Side-chain swaps in a minibinder against pyridoxamine 5'-phosphate oxidase

The starting design is a 63-residue minibinder that lays two helices against the strands and neighbouring loops of pyridoxamine 5'-phosphate oxidase from Streptomycetaceae. Nothing here is measured in a laboratory: the structures and the effect of every swap are a model's predictions.

Target sequence: MTASFHQTASPTEQLGRQEALALLGSVPIGRLVFSHQALPAVRPVNHVLLDDFVVIRAHHGAALLGPARDGAVVAYEADAFDVERRTGWSVVVTGAARIVTDPRLRRRYRDAVEPWVGGGMTHVVSIGLDMVTGFRIHPRPGG

Starting design: MTLSEVKKAMKELKRSIKQLKRLLKDGDITEEQRRDATWLKDTFEAFLAFLKEKKAELEAAMS

A model of the two together, with the target as the first chain:
């Protein structure tokens, strides 16, 4: 009896919180997902992971400021995929969005998020790490 | 999260999930909007389930 027949493990693995957050922090861009005018909205943004928050910058007038002003629940997703190896990961953080109002904290957070484009007035928004989920797609054995 | 924050978030999530379900049932939306709405609804349902467990833990700790 050959061992060529095998029980294939799932190609995906659920991520623990610590690994998911490390992966989220390893990329500079994700997508904020929230409700806007009764429709889903998706906004690509730069982020950093600081002080147990996802921290982003939003220009004055950005739609995401509505949920952030209200302390509303939002979702934040980041990922990285290698198409040739068919591997990668995705992480979702779900939590309350808030505008950072403390002046010292706002400045520190603003400076940590890379301000690559534009001047003008910006807001700093924090997203709680209330629930963290994620998965990893493993390379297939053999290949 | 405090118990008060959990309860507030749960109430908000229930409202948001209901709105997304109505949108998916009755909305004149694009396929992209349908995918996004489905994704967000499922994500919020998972968070609601997580918060139900969190609420029970917090209430037990107060006893």
């Amino acid at each position: 009896m050959t061992a060529s027949f095998h029980q294939t493990a799932s190609p995906t693995e659920q991520l623990g919180r610590q690994e998911a957050l490390a992966l989220l922090g390893s990329v500079p861009i994700g997508r904020l997902v929230f409700s806007h005018q009764a429709l889903p909205a998706v906004r690509p943004v730069n982020h950093v992971l600081l002080d147990d928050f996802v921290v982003i910058r939003a220009h004055h007038g950005a739609a995401l400021l509505g949920p952030a002003r209200d302390g509303a629940v939002v979702a934040y997703e980041a990922d990285a995929f290698d198409v040739e190896r068919r591997t990668g990961w995705s992480v979702v953080v779900t939590g309350a969005a808030r505008i950072v109002t403390d002046p010292r904290l706002r400045r520190r957070y603003r400076d940590a998020v890379e301000p690559w484009v534009g001047g003008g007035m910006t807001h700093v928004v924090s997203i709680g790490l209330d629930m963290v989920t994620g998965f990893r797609i493993h390379p297939r054995p053999g290949g | 999260m405090t118990l008060s924050e959990v309860k507030k978030a749960m109430k908000e999530l229930k409202r948001s999930i209901k709105q997304l379900k109505r949108l998916l049932k009755d909305g004149d939306i694009t396929e992209e909007q349908r995918r996004d709405a489905t994704w967000l609804k499922d994500t919020f349902e998972a968070f609601l389930a997580f918060l139900k467990e969190k609420k029970a833990e917090l209430e037990a700790a107060m006893s």

The binder's second helix makes most of the contacts, setting Trp39, Leu40, Phe44, Phe47 and Phe50 on a largely nonpolar surface that includes target Val33, Val73, Val92, Thr94 and Met131. The first helix meets target Val73 through Glu12 and Leu13, and target Leu39 through Leu23. Each candidate is made from, and compared with, the best design so far, called the reference. All swaps are in the binder.

1. D36N/W39F/F50M alters the second helix, where Asp36 rests on target Pro40 and Val42, Trp39 covers target Val33, Ala75, Glu77 and Val92, and Phe50 meets target Met131. Predicted affinity falls sharply, and the model finds no reliable placement for the binder. Shrinking one aromatic side chain and removing another may bury too little surface, though the lost charge could also matter.

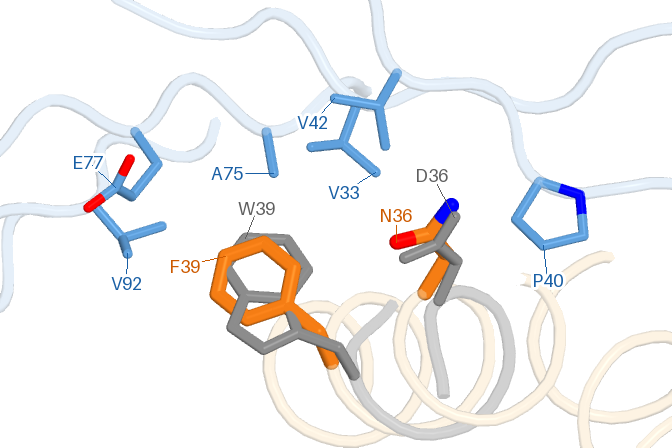
W39F and D36N near target Val33, Pro40, Val42 and Val92, with old side chains gray, new ones orange and target residues blue. These views use one predicted model apiece and draw its polar contacts as dashes; a bond that most other predictions lack is treated as absent in the text.

2. L40V/T43V/F44D changes the middle of that helix. Leu40 lies against target Val33 and Phe34, Thr43 skims the nearby strands, and Phe44 sits on target Val73, Val74 and Thr94. By the model, this candidate is far less likely to bind, and its position is uncertain. A plausible cause is Asp44, since burying a carboxylate on a mostly nonpolar patch is costly.

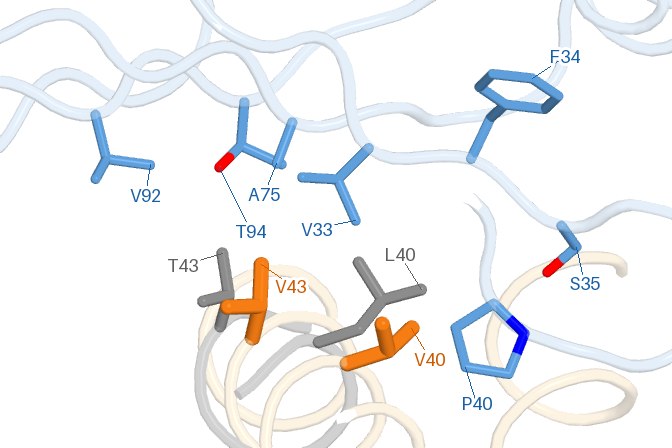
L40V and T43V beside target Val33, Phe34, Ala75 and Thr94.

3. K8Q/F47T replaces Lys8, which has no lasting contact from the first helix, and Phe47, which spans target Val73, Thr94, Asp130 and Met131. Computed binding goes down steeply, leaving no dependable picture of the complex. Threonine probably cannot cover what the phenyl ring does, although its effect is not separated from that of Gln8.

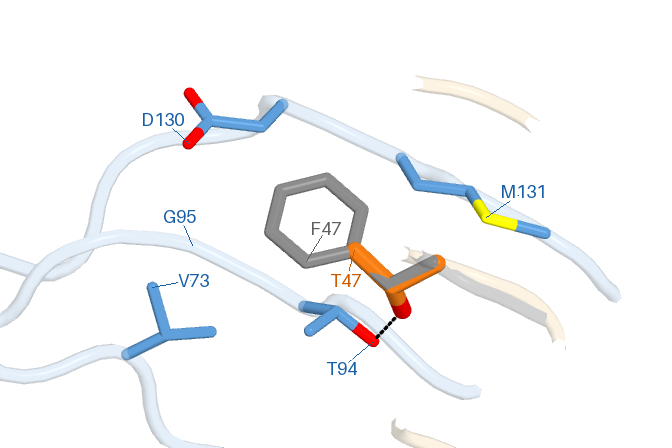
F47T among target Val73, Thr94, Asp130 and Met131.

4. A9N/E12N/Q19E lies in the first helix. Ala9 grazes target Val73, Glu12 contacts target Ala72 and Val73 and hydrogen-bonds to the latter's backbone, and Gln19 has no regular partner. Predicted affinity rises, and the candidate becomes the reference. Asn9 now rests on target Val73, Asn12 brushes target Asp70 and Gly71, and Glu19 just reaches target Ser35 and Ala38. Closer contact at position 9, or the relocated charge, may outweigh the lost hydrogen bond.

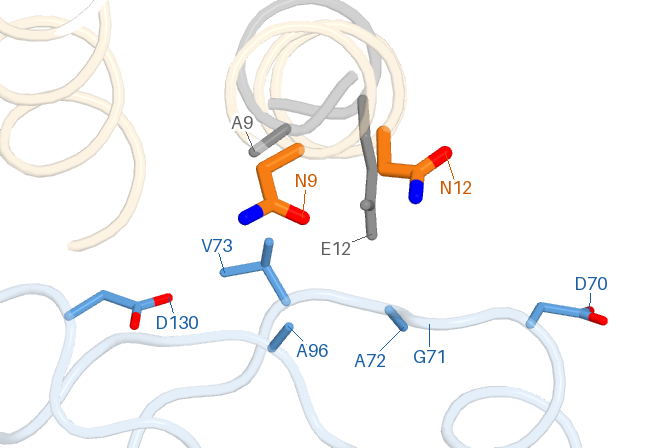
E12N and A9N next to target Asp70, Gly71, Ala72 and Val73.

5. L23A/G27P shortens Leu23, which leans on target Leu39, and replaces Gly27, in the connecting loop and clear of the target. The pair is computed to be favorable and is carried forward. Ala23 touches target Ala38 and Leu39 only lightly, while Glu19 settles against target Ala38. The smaller side chain may let the helix sit closer, or proline may stiffen the loop.

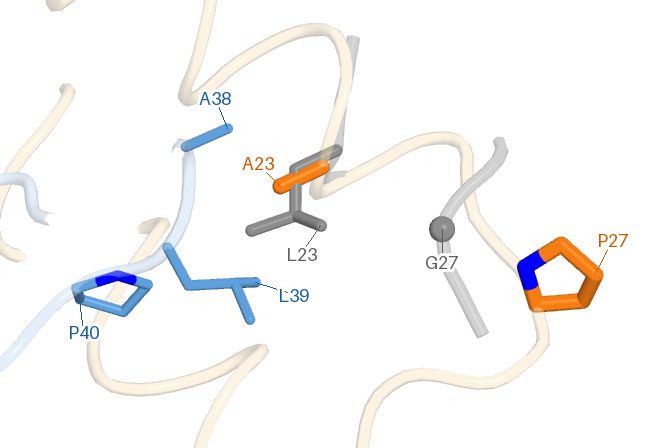
L23A and G27P with target Ala38, Leu39 and Pro40.

6. R22Q/T30S changes Arg22 in the first helix and Thr30 in the loop, neither in sustained contact with the target. Computed binding is essentially unchanged, and the reference stays. The new residues also lack steady partners, which probably explains the tolerance.

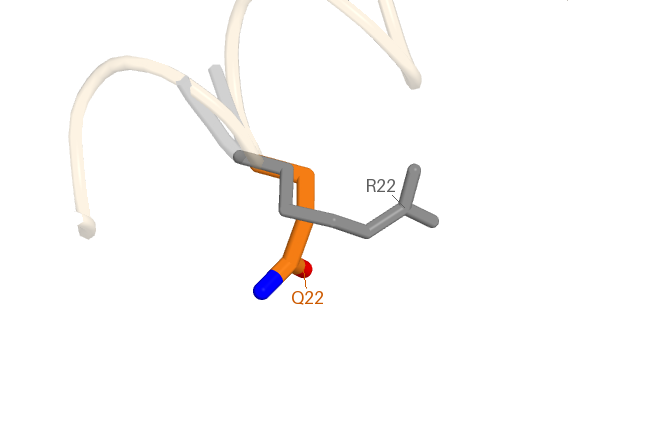
R22Q, with no target residue near enough to be drawn.

7. S16N/F47T combines a swap at Ser16, which grazes target Ser35 from the first helix, with one at Phe47, whose partners now include target Gly95. Predicted affinity falls. Thr47 hydrogen-bonds to target Thr94 and keeps target Met131 but gives up the ring's other partners, and Phe44 loses target Thr94. Asn16 meets target Ser35, while Asn9 and Asn12 gain hydrogen bonds to the target. These polar gains apparently do not repay the lost packing.

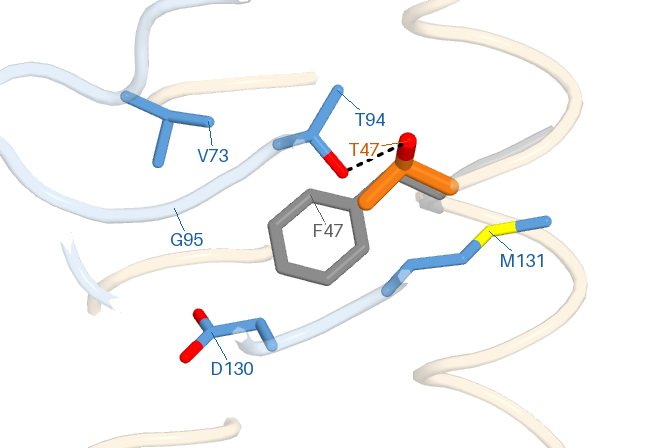
F47T facing target Val73, Thr94, Gly95 and Met131.

8. F47W/F50Y enlarges both rings that touch target Met131, of which Phe47 also covers target Val73, Thr94, Gly95 and Asp130. The swaps are computed to be strongly unfavorable. Both new rings keep their partners, and Trp47 adds a hydrogen bond to target Asp130, but Asn9 parts from target Val73 and Phe44 from target Thr94. The extra bulk may unsettle these neighbours, despite new contacts at binder Lys8 and Asn12.

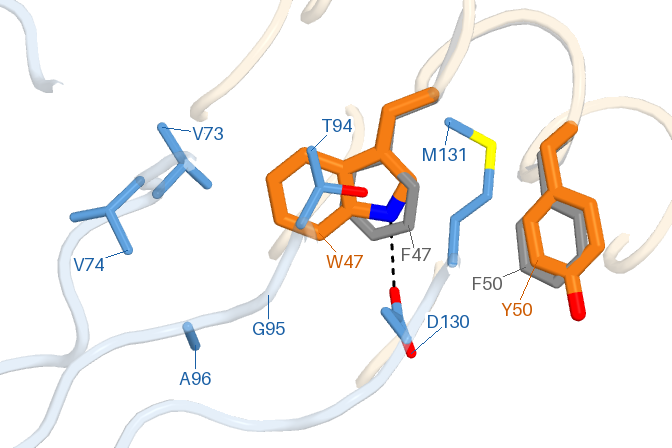
F47W and F50Y against target Val73, Thr94, Asp130 and Met131.

9. K8L/E19A removes two charges from the first helix, where Lys8 brushes target Asp70 and Glu19 lies on target Ala38. Computed binding goes down markedly. Leu8 makes no lasting contact, while Ala19 still meets target Ala38. Such small changes in contact do not explain so large a loss.

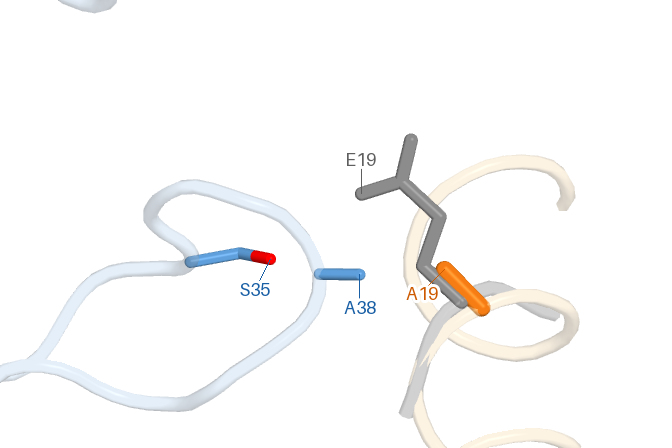
E19A beside target Ser35 and Ala38.

10. E19R/A23T/F47G reverses the charge beside target Ala38, enlarges the alanine that skims target Ala38 and Leu39, and removes the ring over target Val73, Thr94 and Met131. The model rates this candidate much less likely to bind and cannot place it with confidence. Glycine would leave a gap and tends to weaken helices, though the other swaps may contribute.

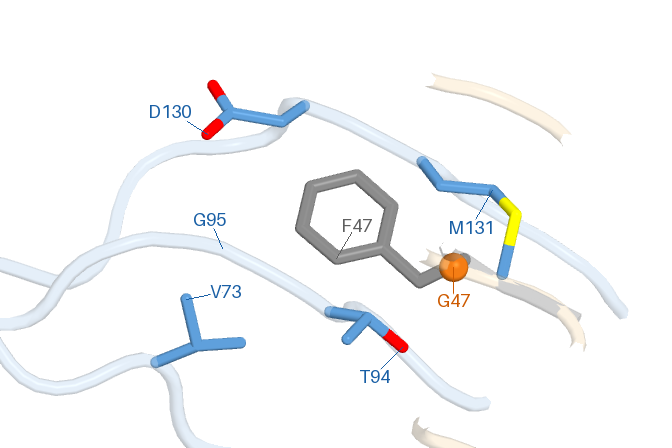
F47G, laid onto the earlier design's pose, near target Val73, Thr94 and Met131.

11. L40Y/F47R replaces Leu40, now against target Val33, Phe34 and Ser35, and Phe47, on its patch around target Thr94. Predicted affinity falls heavily, and no trustworthy arrangement emerges. Tyrosine may be too large for the leucine's place, and arginine may suit the largely uncharged patch poorly, even with target Asp130 nearby.

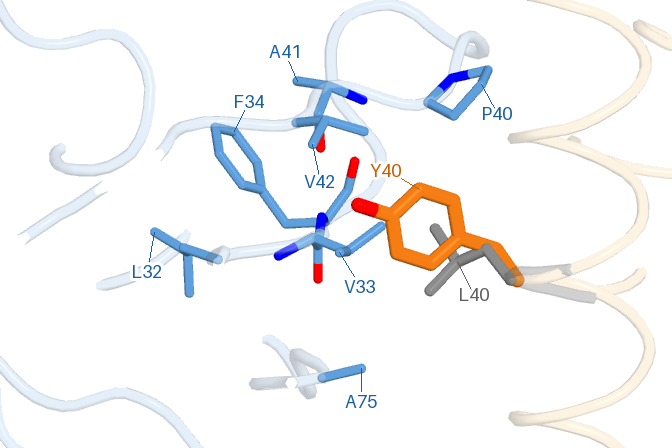
L40Y, laid onto the earlier design's pose, near target Val33, Phe34 and Pro40.

12. K8R/L13A changes Lys8, in faint contact with target Asp70, and Leu13, which presses on target Val73. Computed binding goes up, making this the new reference. Ala13 only grazes target Val73, and Arg8 lies near the like charge of target Arg98. However, binder Glu5 gains a salt bridge to that target arginine, and Asn9 and Glu19 hydrogen-bond to target Asp130 and Ser35, respectively. The first helix may reseat to form these bonds, at the price of contact between Phe47 and target Gly95, but neither swap can be credited alone.

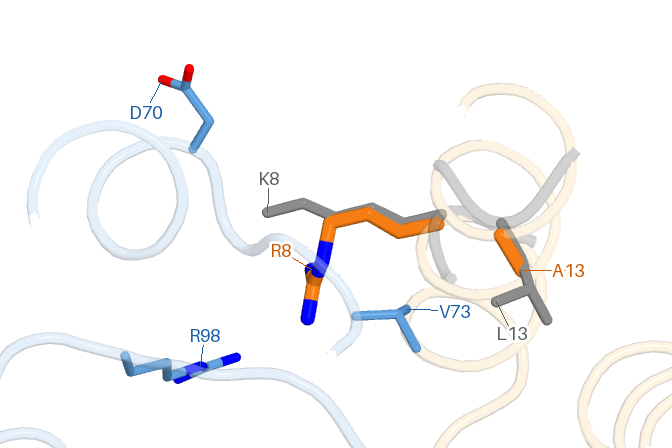
K8R and L13A with target Asp70, Val73 and Arg98.

13. R8V/N9I/F47M replaces Arg8 near target Arg98, Asn9 bonded to target Asp130, and Phe47 on target Val73, Thr94, Asp130 and Met131. The combination is computed to be highly unfavorable. Met47 retains the ring's partners, but Val8 has none, Ile9 cannot make the side-chain hydrogen bond, and the Glu5 salt bridge disappears. Phe50 also leaves target Asp130. The lost polar links may matter, as may methionine's flexibility.

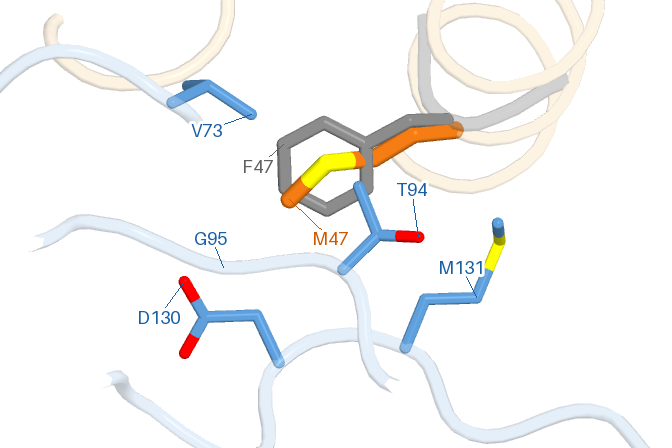
F47M among target Val73, Thr94, Gly95, Asp130 and Met131.

14. E19N/F47W shortens Glu19, which bonds to target Ser35 and touches target Ala38, and widens the ring over target Val73 and Thr94. Predicted affinity falls a long way, with no convincing bound position. Both candidates carrying Trp47 fare badly, suggesting that indole fits poorly here, although each includes another swap.

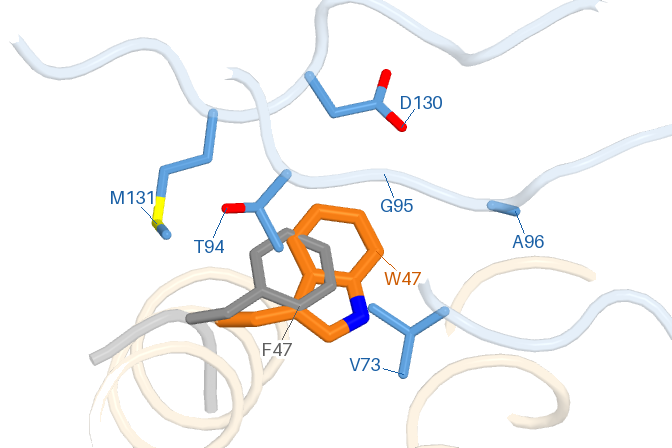
F47W near target Val73, Thr94, Ala96 and Asp130.

15. A23Y/F47Y puts tyrosine in place of Ala23, at the edge of target Ala38 and Leu39, and of Phe47, on the patch around target Thr94. By the model, the candidate is less likely to bind. Tyr23 lies on target Leu39 and Pro40, while Tyr47 keeps the ring's contacts and hydrogen-bonds to target Asp130. Yet Asp36 loses target Pro40 and Asn9 its bond to target Asp130, so the tyrosines may merely displace existing interactions.

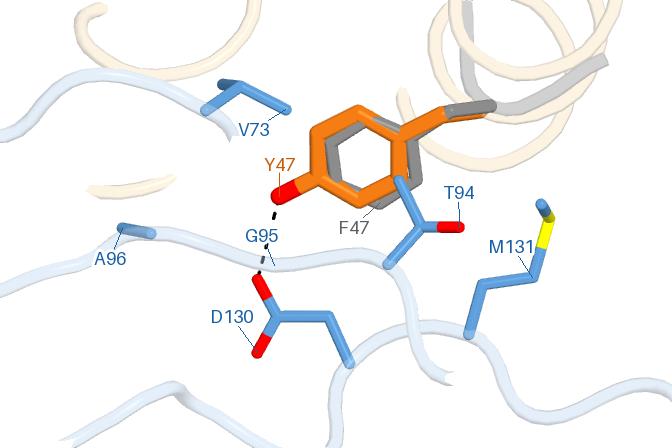
F47Y beside target Val73, Thr94, Asp130 and Met131.

16. F44Y/F47T changes the two phenylalanines that share target Val73 and Thr94. Computed binding goes down greatly, and the model settles on no clear complex. Thr47 again offers less nonpolar surface, and the hydroxyl of Tyr44 may be hard to bury.

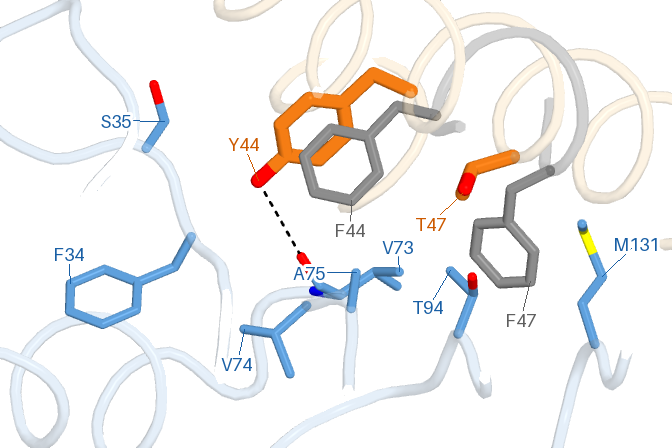
F47T and F44Y against target Val73, Val74, Thr94 and Met131.

17. N12Y/Q33Y replaces Asn12, now hydrogen-bonded to the backbone of target Gly71, and Gln33, which brushes target Leu39 and Pro40 from the second helix. Predicted affinity falls, so the reference stands. Tyr12 rests on target Ala72 and Val73, and Tyr33 on target Leu39 and Pro40. The hydrogen bonds from binder positions 9, 12 and 19 vanish, however, and Phe44 leaves target Val74, perhaps because the rings shift the binder.

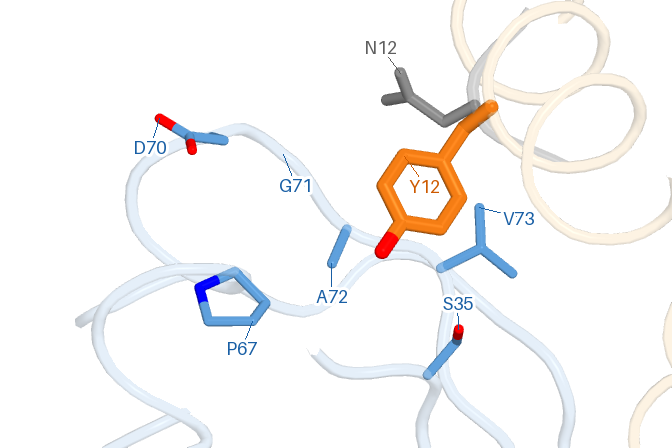
N12Y near target Asp70, Gly71, Ala72 and Val73.

The best design overall is candidate 12, which carries K8R/A9N/E12N/L13A/Q19E/L23A/G27P. By the model it is far more likely to bind than the starting design, and its interface is predicted with confidence.

Final design: MTLSEVKRNMKNAKRSIKELKRALKDPDITEEQRRDATWLKDTFEAFLAFLKEKKAELEAAMS

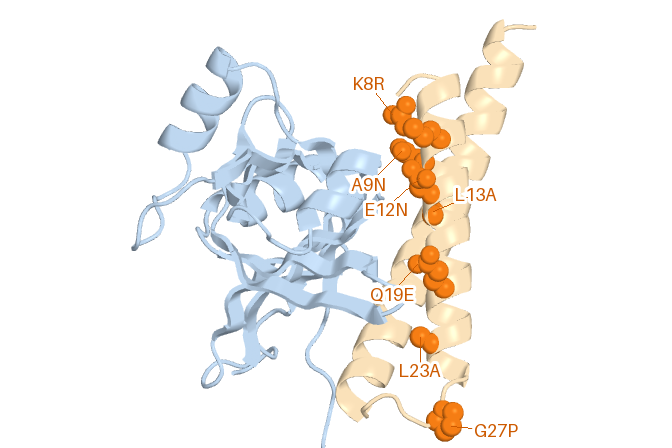
The whole final complex, with the target pale blue, the binder pale orange and side chains that differ from the start as orange spheres.

Against this target, the predictions favor a hydrophobic face on the second helix: Trp39 on target Val33, Ala75 and Val92, Leu40 on target Val33 and Phe34, and Phe44, Phe47 and Phe50 along the surface from target Val73 and Thr94 to Met131. Phenylalanine appears best suited to position 47. Every candidate with a smaller, larger, more polar or more flexible residue there is computed to be unfavorable, though none changes that position alone.

On the first helix, they favor polar side chains with specific partners: Glu5 for target Arg98, Asn9 for target Asp130, Asn12 for the backbone of target Gly71, and Glu19 for target Ser35. Small alanines at 13 and 23, together with Arg8 and Pro27, accompany this arrangement. The predictions argue against putting charge into the hydrophobic face, making the polar positions nonpolar, and adding bulky rings whose new contacts come at the expense of existing ones.